# Minibinder design review: a bacterial MoaD/ThiS family protein

Target sequence: MAKIVLTGNLRLYTGGVTELELDVGTIRNLIRKLRERYPDLPDSLEDELAVSIDGTLHQDDWFARIPPNSEVHLMPRIAGG

Starting binder: PSPEEQNTETLRKLLHGLRREVRRSRDVAKLLDSINMRRGMLALMRKGKVTPSFARVADRFERRLARLEAIVRAR

Structure prediction before any mutation:
């Protein structure tokens, strides 16, 4: 199980939920389970998201492993240039 | 790449993007929000294991955010 912390405008799509626990092994699995649970999430979610796994920031790394008991923060993607 | 190498590259990209935003926008509130978002990302990076080398990178990034914030607030 991983603790998922939702930040920013993502809370608008989850009805105000800010934290949840999900059994996920990769960022791809995380996104799939979020879409299943929150069907109002935008189709472009993968392109607009940054994910922190225990302090390591991932953008465009869908197969990054999420260790058990990780703290995962979801936040808006920041364009680098 | 190691987690700290990945985070170092992310900080470089975050700074580059912020400098571009500061050049292209007059929206002070949006720019300050963009700076604060970067501070939040850095805070998450500091919660993990950090080496002295990464701590120096993070400190430099923080100083550069402060400089850009001062520029934005002076507008």
């Amino acid at each position: 199980m991983a603790k998922i912390v939702l930040t920013g405008n993502l809370r608008l799509y989850t009805g105000g939920v800010t934290e949840l626990e999900l059994d996920v092994g990769t960022i791809r699995n995380l996104i799939r389970k979020l879409r299943e649970r929150y069907p109002d999430l935008p189709d472009s979610l993968e392109d607009e998201l940054a994910v922190s796994i225990d302090g390591t920031l991932h953008q465009d790394d869908w197969f990054a492993r999420i260790p058990p008991n990780s703290e995962v923060h979801l936040m808006p993607r920041i364009a680098g240039g | 790449p190691s987690p700290e190498e990945q985070n170092t590259e992310t900080l470089r990209k975050l700074l580059h993007g912020l400098r571009r935003e500061v050049r292209r926008s007059r929206d002070v509130a949006k720019l300050l929000d963009s700076i604060n978002m970067r501070r939040g990302m850095l805070a998450l990076m500091r919660k993990g294991k950090v080496t002295p080398s990464f701590a120096r990178v993070a400190d430099r990034f923080e100083r550069r955010l402060a400089r850009l914030e001062a520029i934005v607030r002076a507008r």

All structures and binding outcomes here were predicted computationally, and none was measured.

## Trial 1: R67E

Binder R67, on helix 3, had no stable contact with the target. Honestly, the R67E mutant looked like a wash in the predictions, and the starting design remained the current lead. E67 also stayed clear of the target, which probably explains why the charge reversal was tolerated.

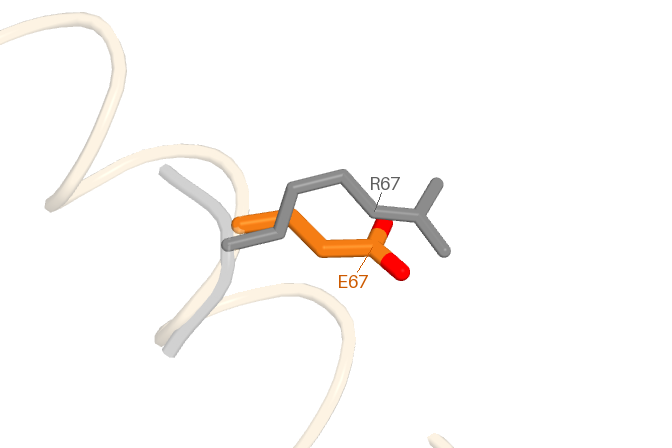
R67E, with the old side chain gray and the new one orange; target residues, blue in close-ups, are too distant to appear. Only one of the repeated predictions is pictured each time, with dashes for its possible hydrogen bonds; the description keeps to bonds found in a majority of the models.

## Trial 2: Q6T/M37Q

Binder Q6 (helix 1) touched target T56 and hydrogen-bonded to H58 and the L57 backbone; binder M37 (helix 2) rested against target I78. With both mutations, predicted binding was about unchanged, and neither was kept. T6 retained only the T56 contact and Q37 merely grazed I78, losses that the outcome did not reflect.

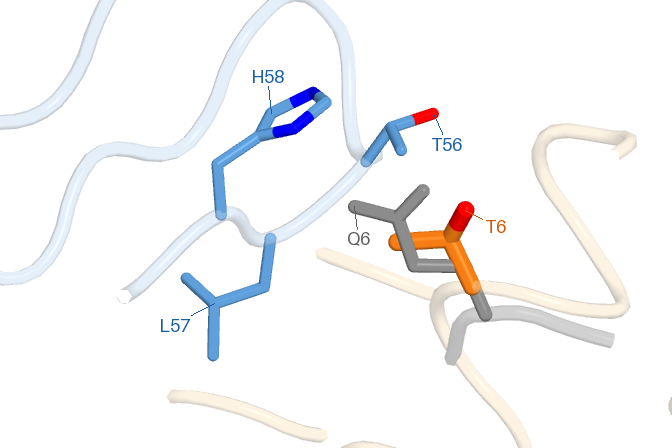
Q6T beside target T56, L57 and H58.

## Trial 3: T10L

Binder T10, on helix 1, lay against target strand residue L57. The T10L variant, modelled in complex with the target, was seemingly a stronger binder and became the current lead. L10 kept the same partner, and its larger, nonpolar side chain probably suited that leucine better than threonine had.

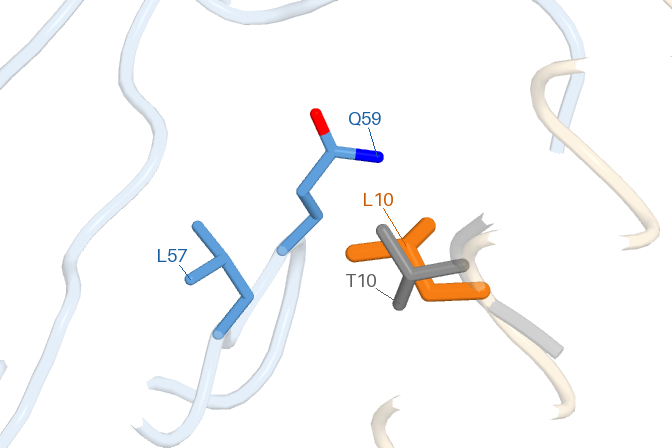
T10L with target L57 and Q59.

## Trial 4: K13S/M45S

Binder K13 touched the target's terminal G81, and binder M45 met target L57. The double mutant looked like a step backward in the predictions and was dropped. S13 had no lasting contact, and S45 only brushed target G55. The binder shifted, gaining helix 1 contacts with target L57 and Q59 while its M37 and R38 left target I78. Serine may have been too short at either position.

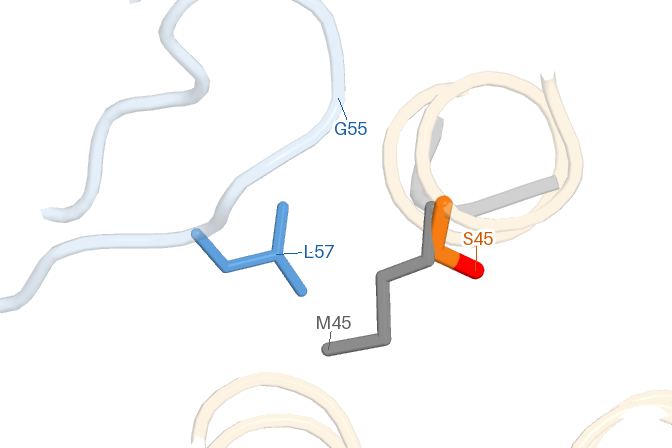
M45S with target G55 and L57.

## Trial 5: M37R/G40A

On helix 2, binder M37 contacted target P76 and I78, while binder G40 had no consistent partner. Predicted binding improved greatly relative to the current lead, and both mutations were carried forward. R37 lay against I78, A40 lightly touched target M75, and binder K13 gained a backbone-to-backbone hydrogen bond with target G81. Alanine may have steadied the helix, but neither mutation was tested alone.

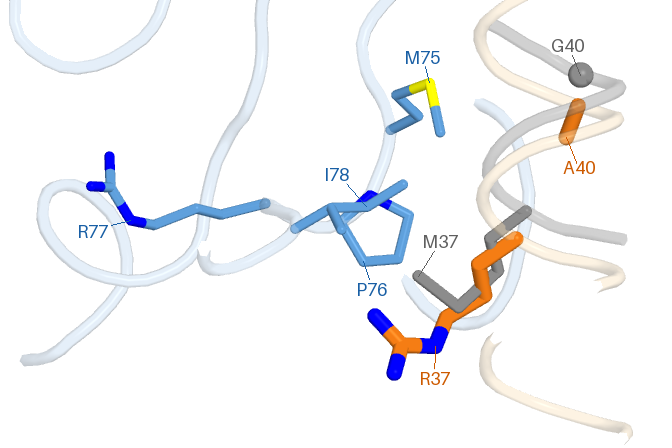
M37R/G40A with target M75, P76, R77 and I78.

## Trial 6: R37V/M41L

Binder R37 touched target I78, and binder M41 bridged target L57, M75 and I78. The modelled variant was seemingly a far weaker binder and was discarded. It could not be placed reliably on the target. Valine's poor fit to helices or leucine's shorter reach could have been responsible.

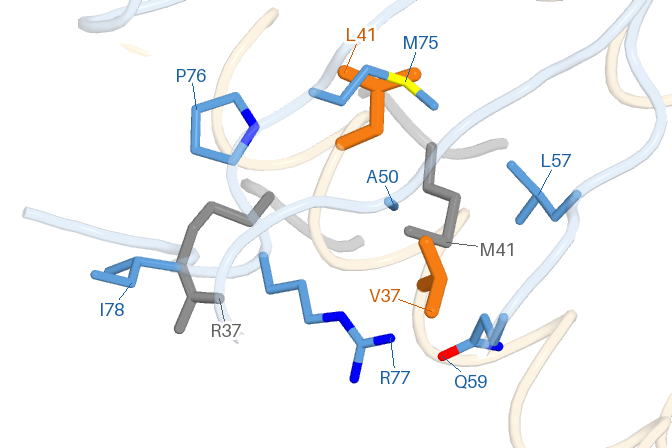
R37V/M41L with target residues including L57, M75 and I78.

## Trial 7: K30A/R37Q

Binder K30 sat outside the interface, whereas binder R37 met target I78. Honestly, this mutant looked like a step backward in the predictions, so the current lead stood. A30 made no stable contact and Q37 still met I78, leaving the decline unexplained by contacts.

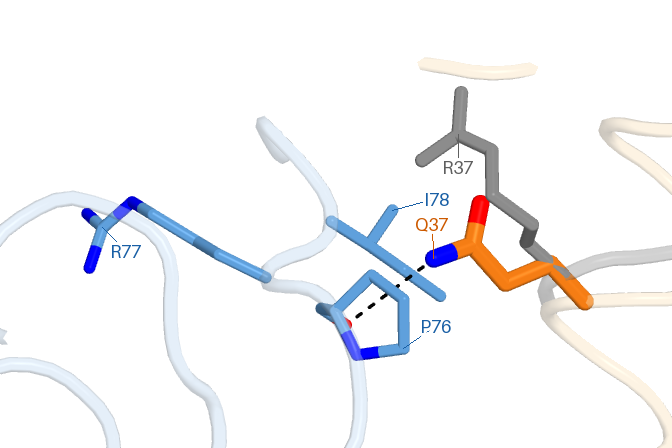
R37Q with target P76, R77 and I78.

## Trial 8: R37Q/R67E

Binder R37, against target I78, was replaced again, now alongside the distant binder R67. Predicted binding weakened, and the pair was dropped. Q37 still touched I78, and E67 remained uninvolved. Since R67E had been neutral earlier, R37Q was the likelier cause, here and in trial 7.

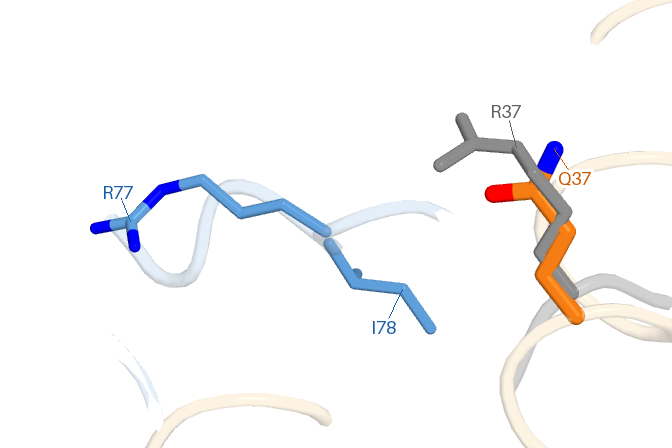
R37Q with target R77 and I78.

## Trial 9: K13V

Binder K13 hydrogen-bonded through its backbone to target G81. Modelled with the target, K13V was seemingly a much weaker binder and was not kept. The binder adopted a different pose, with V13 against target H73. Valine can make the same backbone bond, so its branched shape or the lost charge may have disfavored the earlier arrangement.

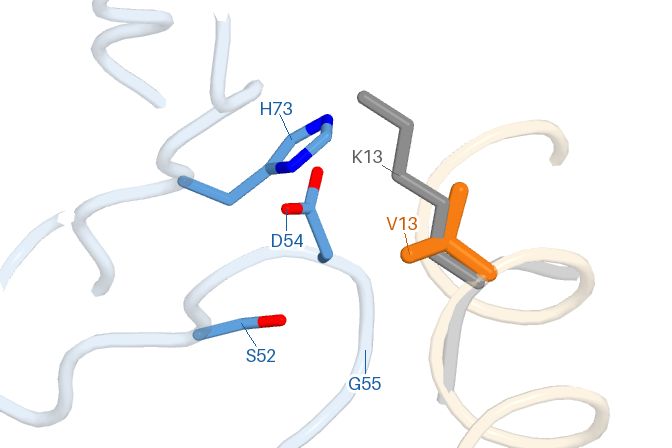
K13V with target S52, D54, G55 and H73, the old binder superimposed on the new pose.

## Trial 10: R37L/I71E

Binder R37 contacted only target I78, and binder I71, on helix 3, lay outside the interface. The mutant looked like an improvement in the predictions and became the current lead. L37 nestled against target M75, P76 and I78, while binder E71 found no steady partner. Leucine plausibly matched this nonpolar patch better, although a contribution from I71E could not be excluded.

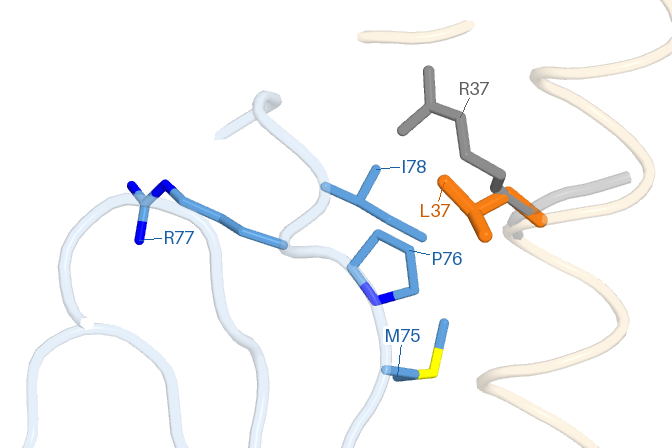
R37L with target M75, P76, R77 and I78.

## Trial 11: L37W

Binder L37 covered target M75, P76 and I78. With tryptophan there, predicted binding fell sharply relative to the current lead, so leucine stayed. W37 touched target E48, P76 and R77 and hydrogen-bonded to the M75 backbone. In the shifted pose, binder E21 formed a salt bridge and S34 a hydrogen bond with target R77, but binder L14, R38 and M41 all lost target I78. The bulky ring apparently displaced packing worth more than the new polar contacts.

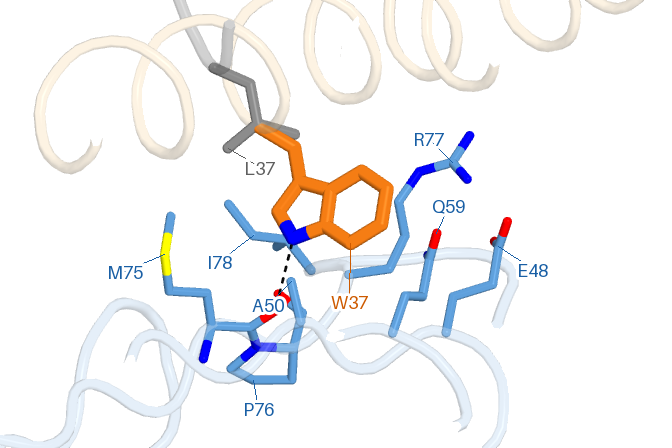
L37W with target residues including E48, M75, P76 and R77.

## Trial 12: Q6R/L37V

Binder Q6 hydrogen-bonded to target L57 and H58, and binder L37 occupied the patch around target P76. The modelled variant seemed a far weaker binder and was set aside. No dependable pose emerged. Both variants carrying V37 had fared badly, casting suspicion on valine, but each had a second interface mutation.

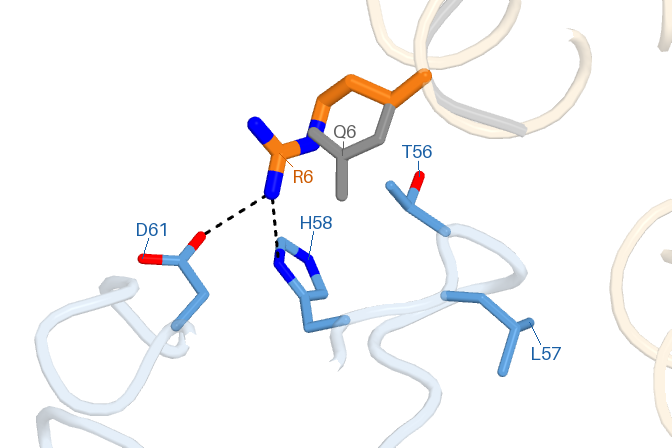
Q6R with target T56, L57, H58 and D61.

## Trial 13: L37H/L44S

Binder L37 and L44 both touched target M75, with L44 also reaching target S52 and H73. Honestly, the mutant looked like a large step backward in the predictions, and it was dropped. Its placement was uncertain. Two polar replacements probably removed too much hydrophobic surface from helix 2.

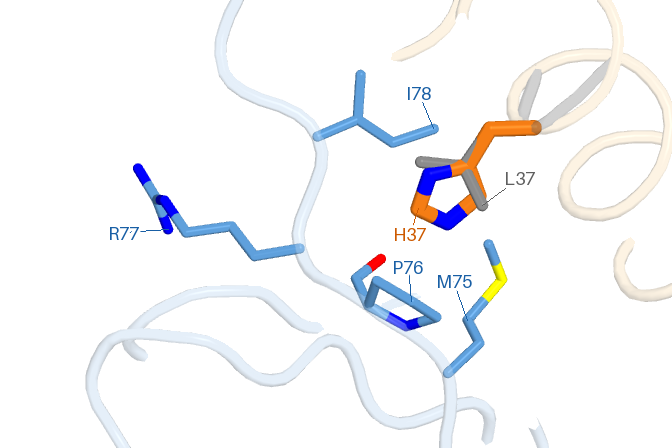
L37H overlaid on the earlier pose, with target M75, P76, R77 and I78.

## Trial 14: Q6I

Binder Q6 hydrogen-bonded to target H58 and the L57 backbone. The mutation weakened predicted binding relative to the current lead and was not kept. I6 touched target T56 but made neither bond. That loss may have mattered here, although Q6T had shed the same bonds without evident cost in an earlier double mutant.

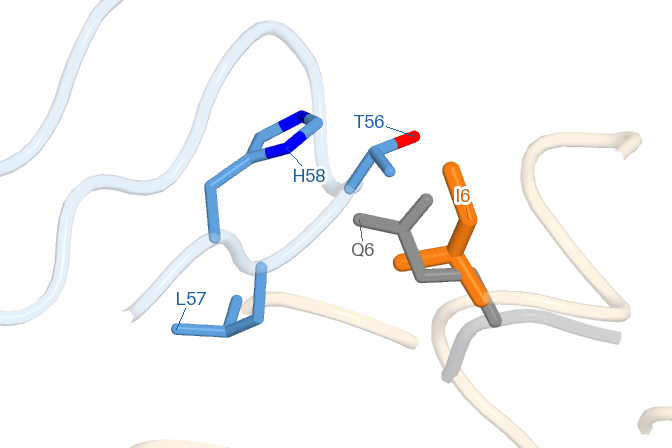
Q6I with target T56, L57 and H58.

## Trial 15: M45L

Binder M45 leaned on target L57. The M45L variant, modelled with the target, was seemingly a far weaker binder, so methionine stayed. No convincing pose was found. Because leucine is also hydrophobic, methionine's length and flexibility probably mattered.

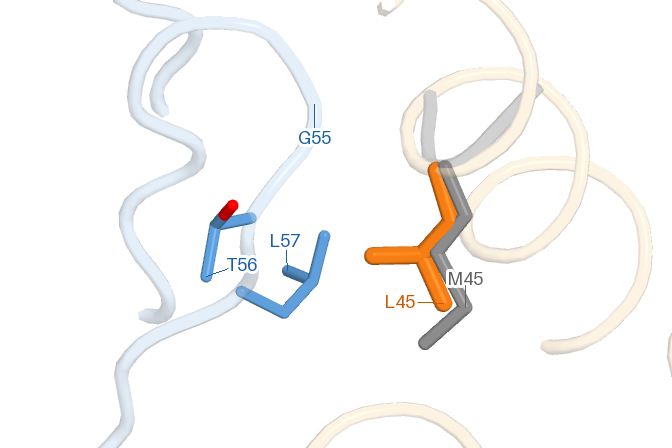
M45L overlaid on the earlier pose, with target G55, T56 and L57.

## Trial 16: N7L

Binder N7 hydrogen-bonded to the backbone of target G55 and L57. The mutant looked like a major step backward in the predictions and was discarded. It had no reliable placement. Leucine resembles asparagine in size but lacks its amide, suggesting that those bonds anchored helix 1.

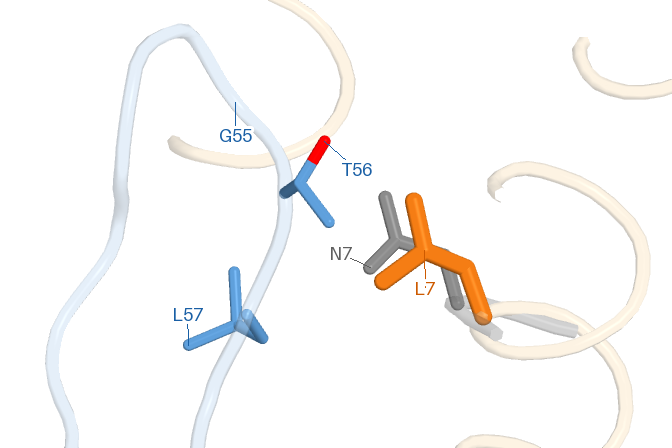
N7L overlaid on the earlier pose, with target G55, T56 and L57.

## Trial 17: M41L/M45Y

Binder M41 and M45 shared target L57, with M41 also reaching target M75 and I78. Predicted binding weakened greatly, and the current lead stood. The variant's pose was unresolved. A branched side chain and a rigid ring may have fitted poorly where flexible methionines had sat, though their effects were not separated.

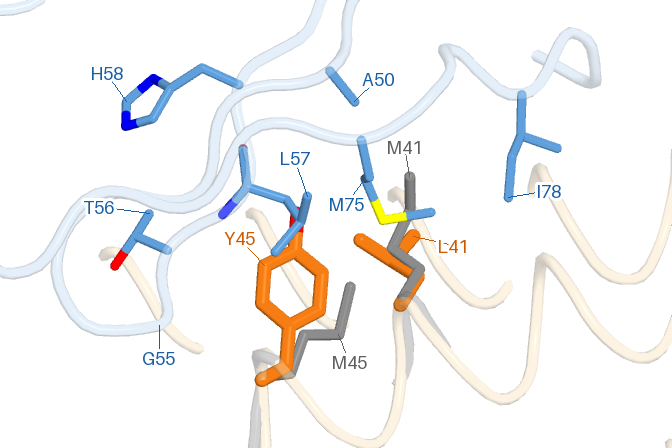
M41L/M45Y overlaid on the earlier pose, with target residues including L57, M75 and I78.

## Trial 18: L14I/L44M

Binder L14 touched target I78, and binder L44 spanned target S52, H73 and M75. The modelled variant was seemingly a much weaker binder and was dropped. It could not be positioned with confidence. Both mutations preserved hydrophobicity, pointing to a shape requirement at one or both sites.

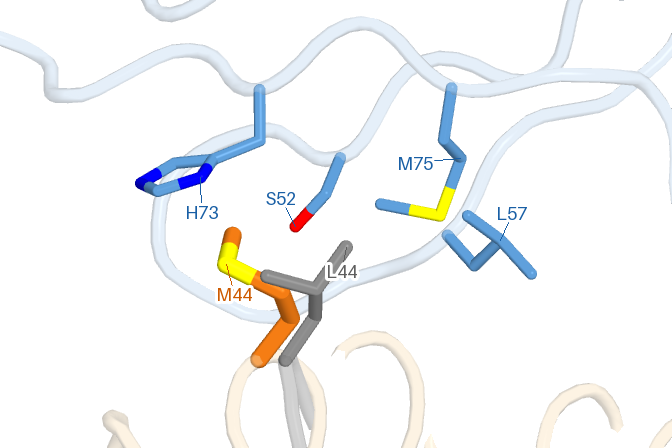
L44M with target S52, L57, H73 and M75.

## Trial 19: Q6A/M45R

Binder Q6 hydrogen-bonded to target L57 and H58, while binder M45 lay against that same leucine. The mutant looked like a large step backward in the predictions and was not kept. No trustworthy complex emerged. Removing the amide, putting a charge beside target L57, or both could explain the decline.

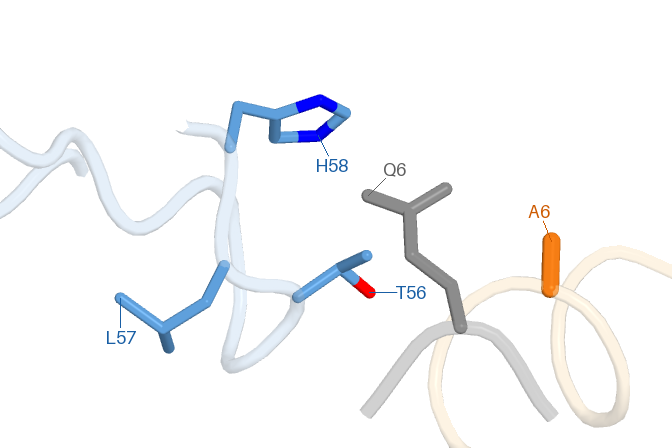
Q6A overlaid on the earlier pose, with target T56, L57 and H58.

## Final design: T10L/M37L/G40A/I71E

The best design came from trial 10. It had a confidently modelled interface and was predicted to bind far better than the starting binder.

Final sequence: PSPEEQNTELLRKLLHGLRREVRRSRDVAKLLDSINLRRAMLALMRKGKVTPSFARVADRFERRLARLEAEVRAR

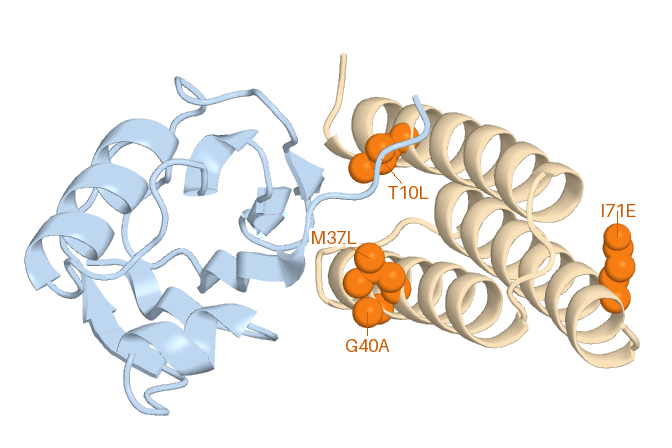
The final complex, with the target pale blue, the binder pale orange and the T10L/M37L/G40A/I71E side chains as orange spheres.

## What this target wants from a binder

The predictions favored closely fitted nonpolar side chains over target L57, M75 and I78. Binder L10 and M45 covered L57, binder L14 and L37 met I78, and binder L44 met M75, while binder M41 reached all three. Beside this patch, they favored amides at binder N7 and, less decisively, Q6, hydrogen-bonded to the target's G55 to H58 segment. Binder A40 and E71 accompanied gains but were never isolated.

Single mutations argued most clearly for keeping binder N7, K13 and M45 and for avoiding tryptophan at position 37. Paired mutations also cautioned against valine or glutamine at 37, leucine at 41, and changes to L14 or L44. Overall, the predictions favored specific shapes over hydrophobicity alone, with leucine at binder positions 10 and 37 but flexible methionine at 41 and 45.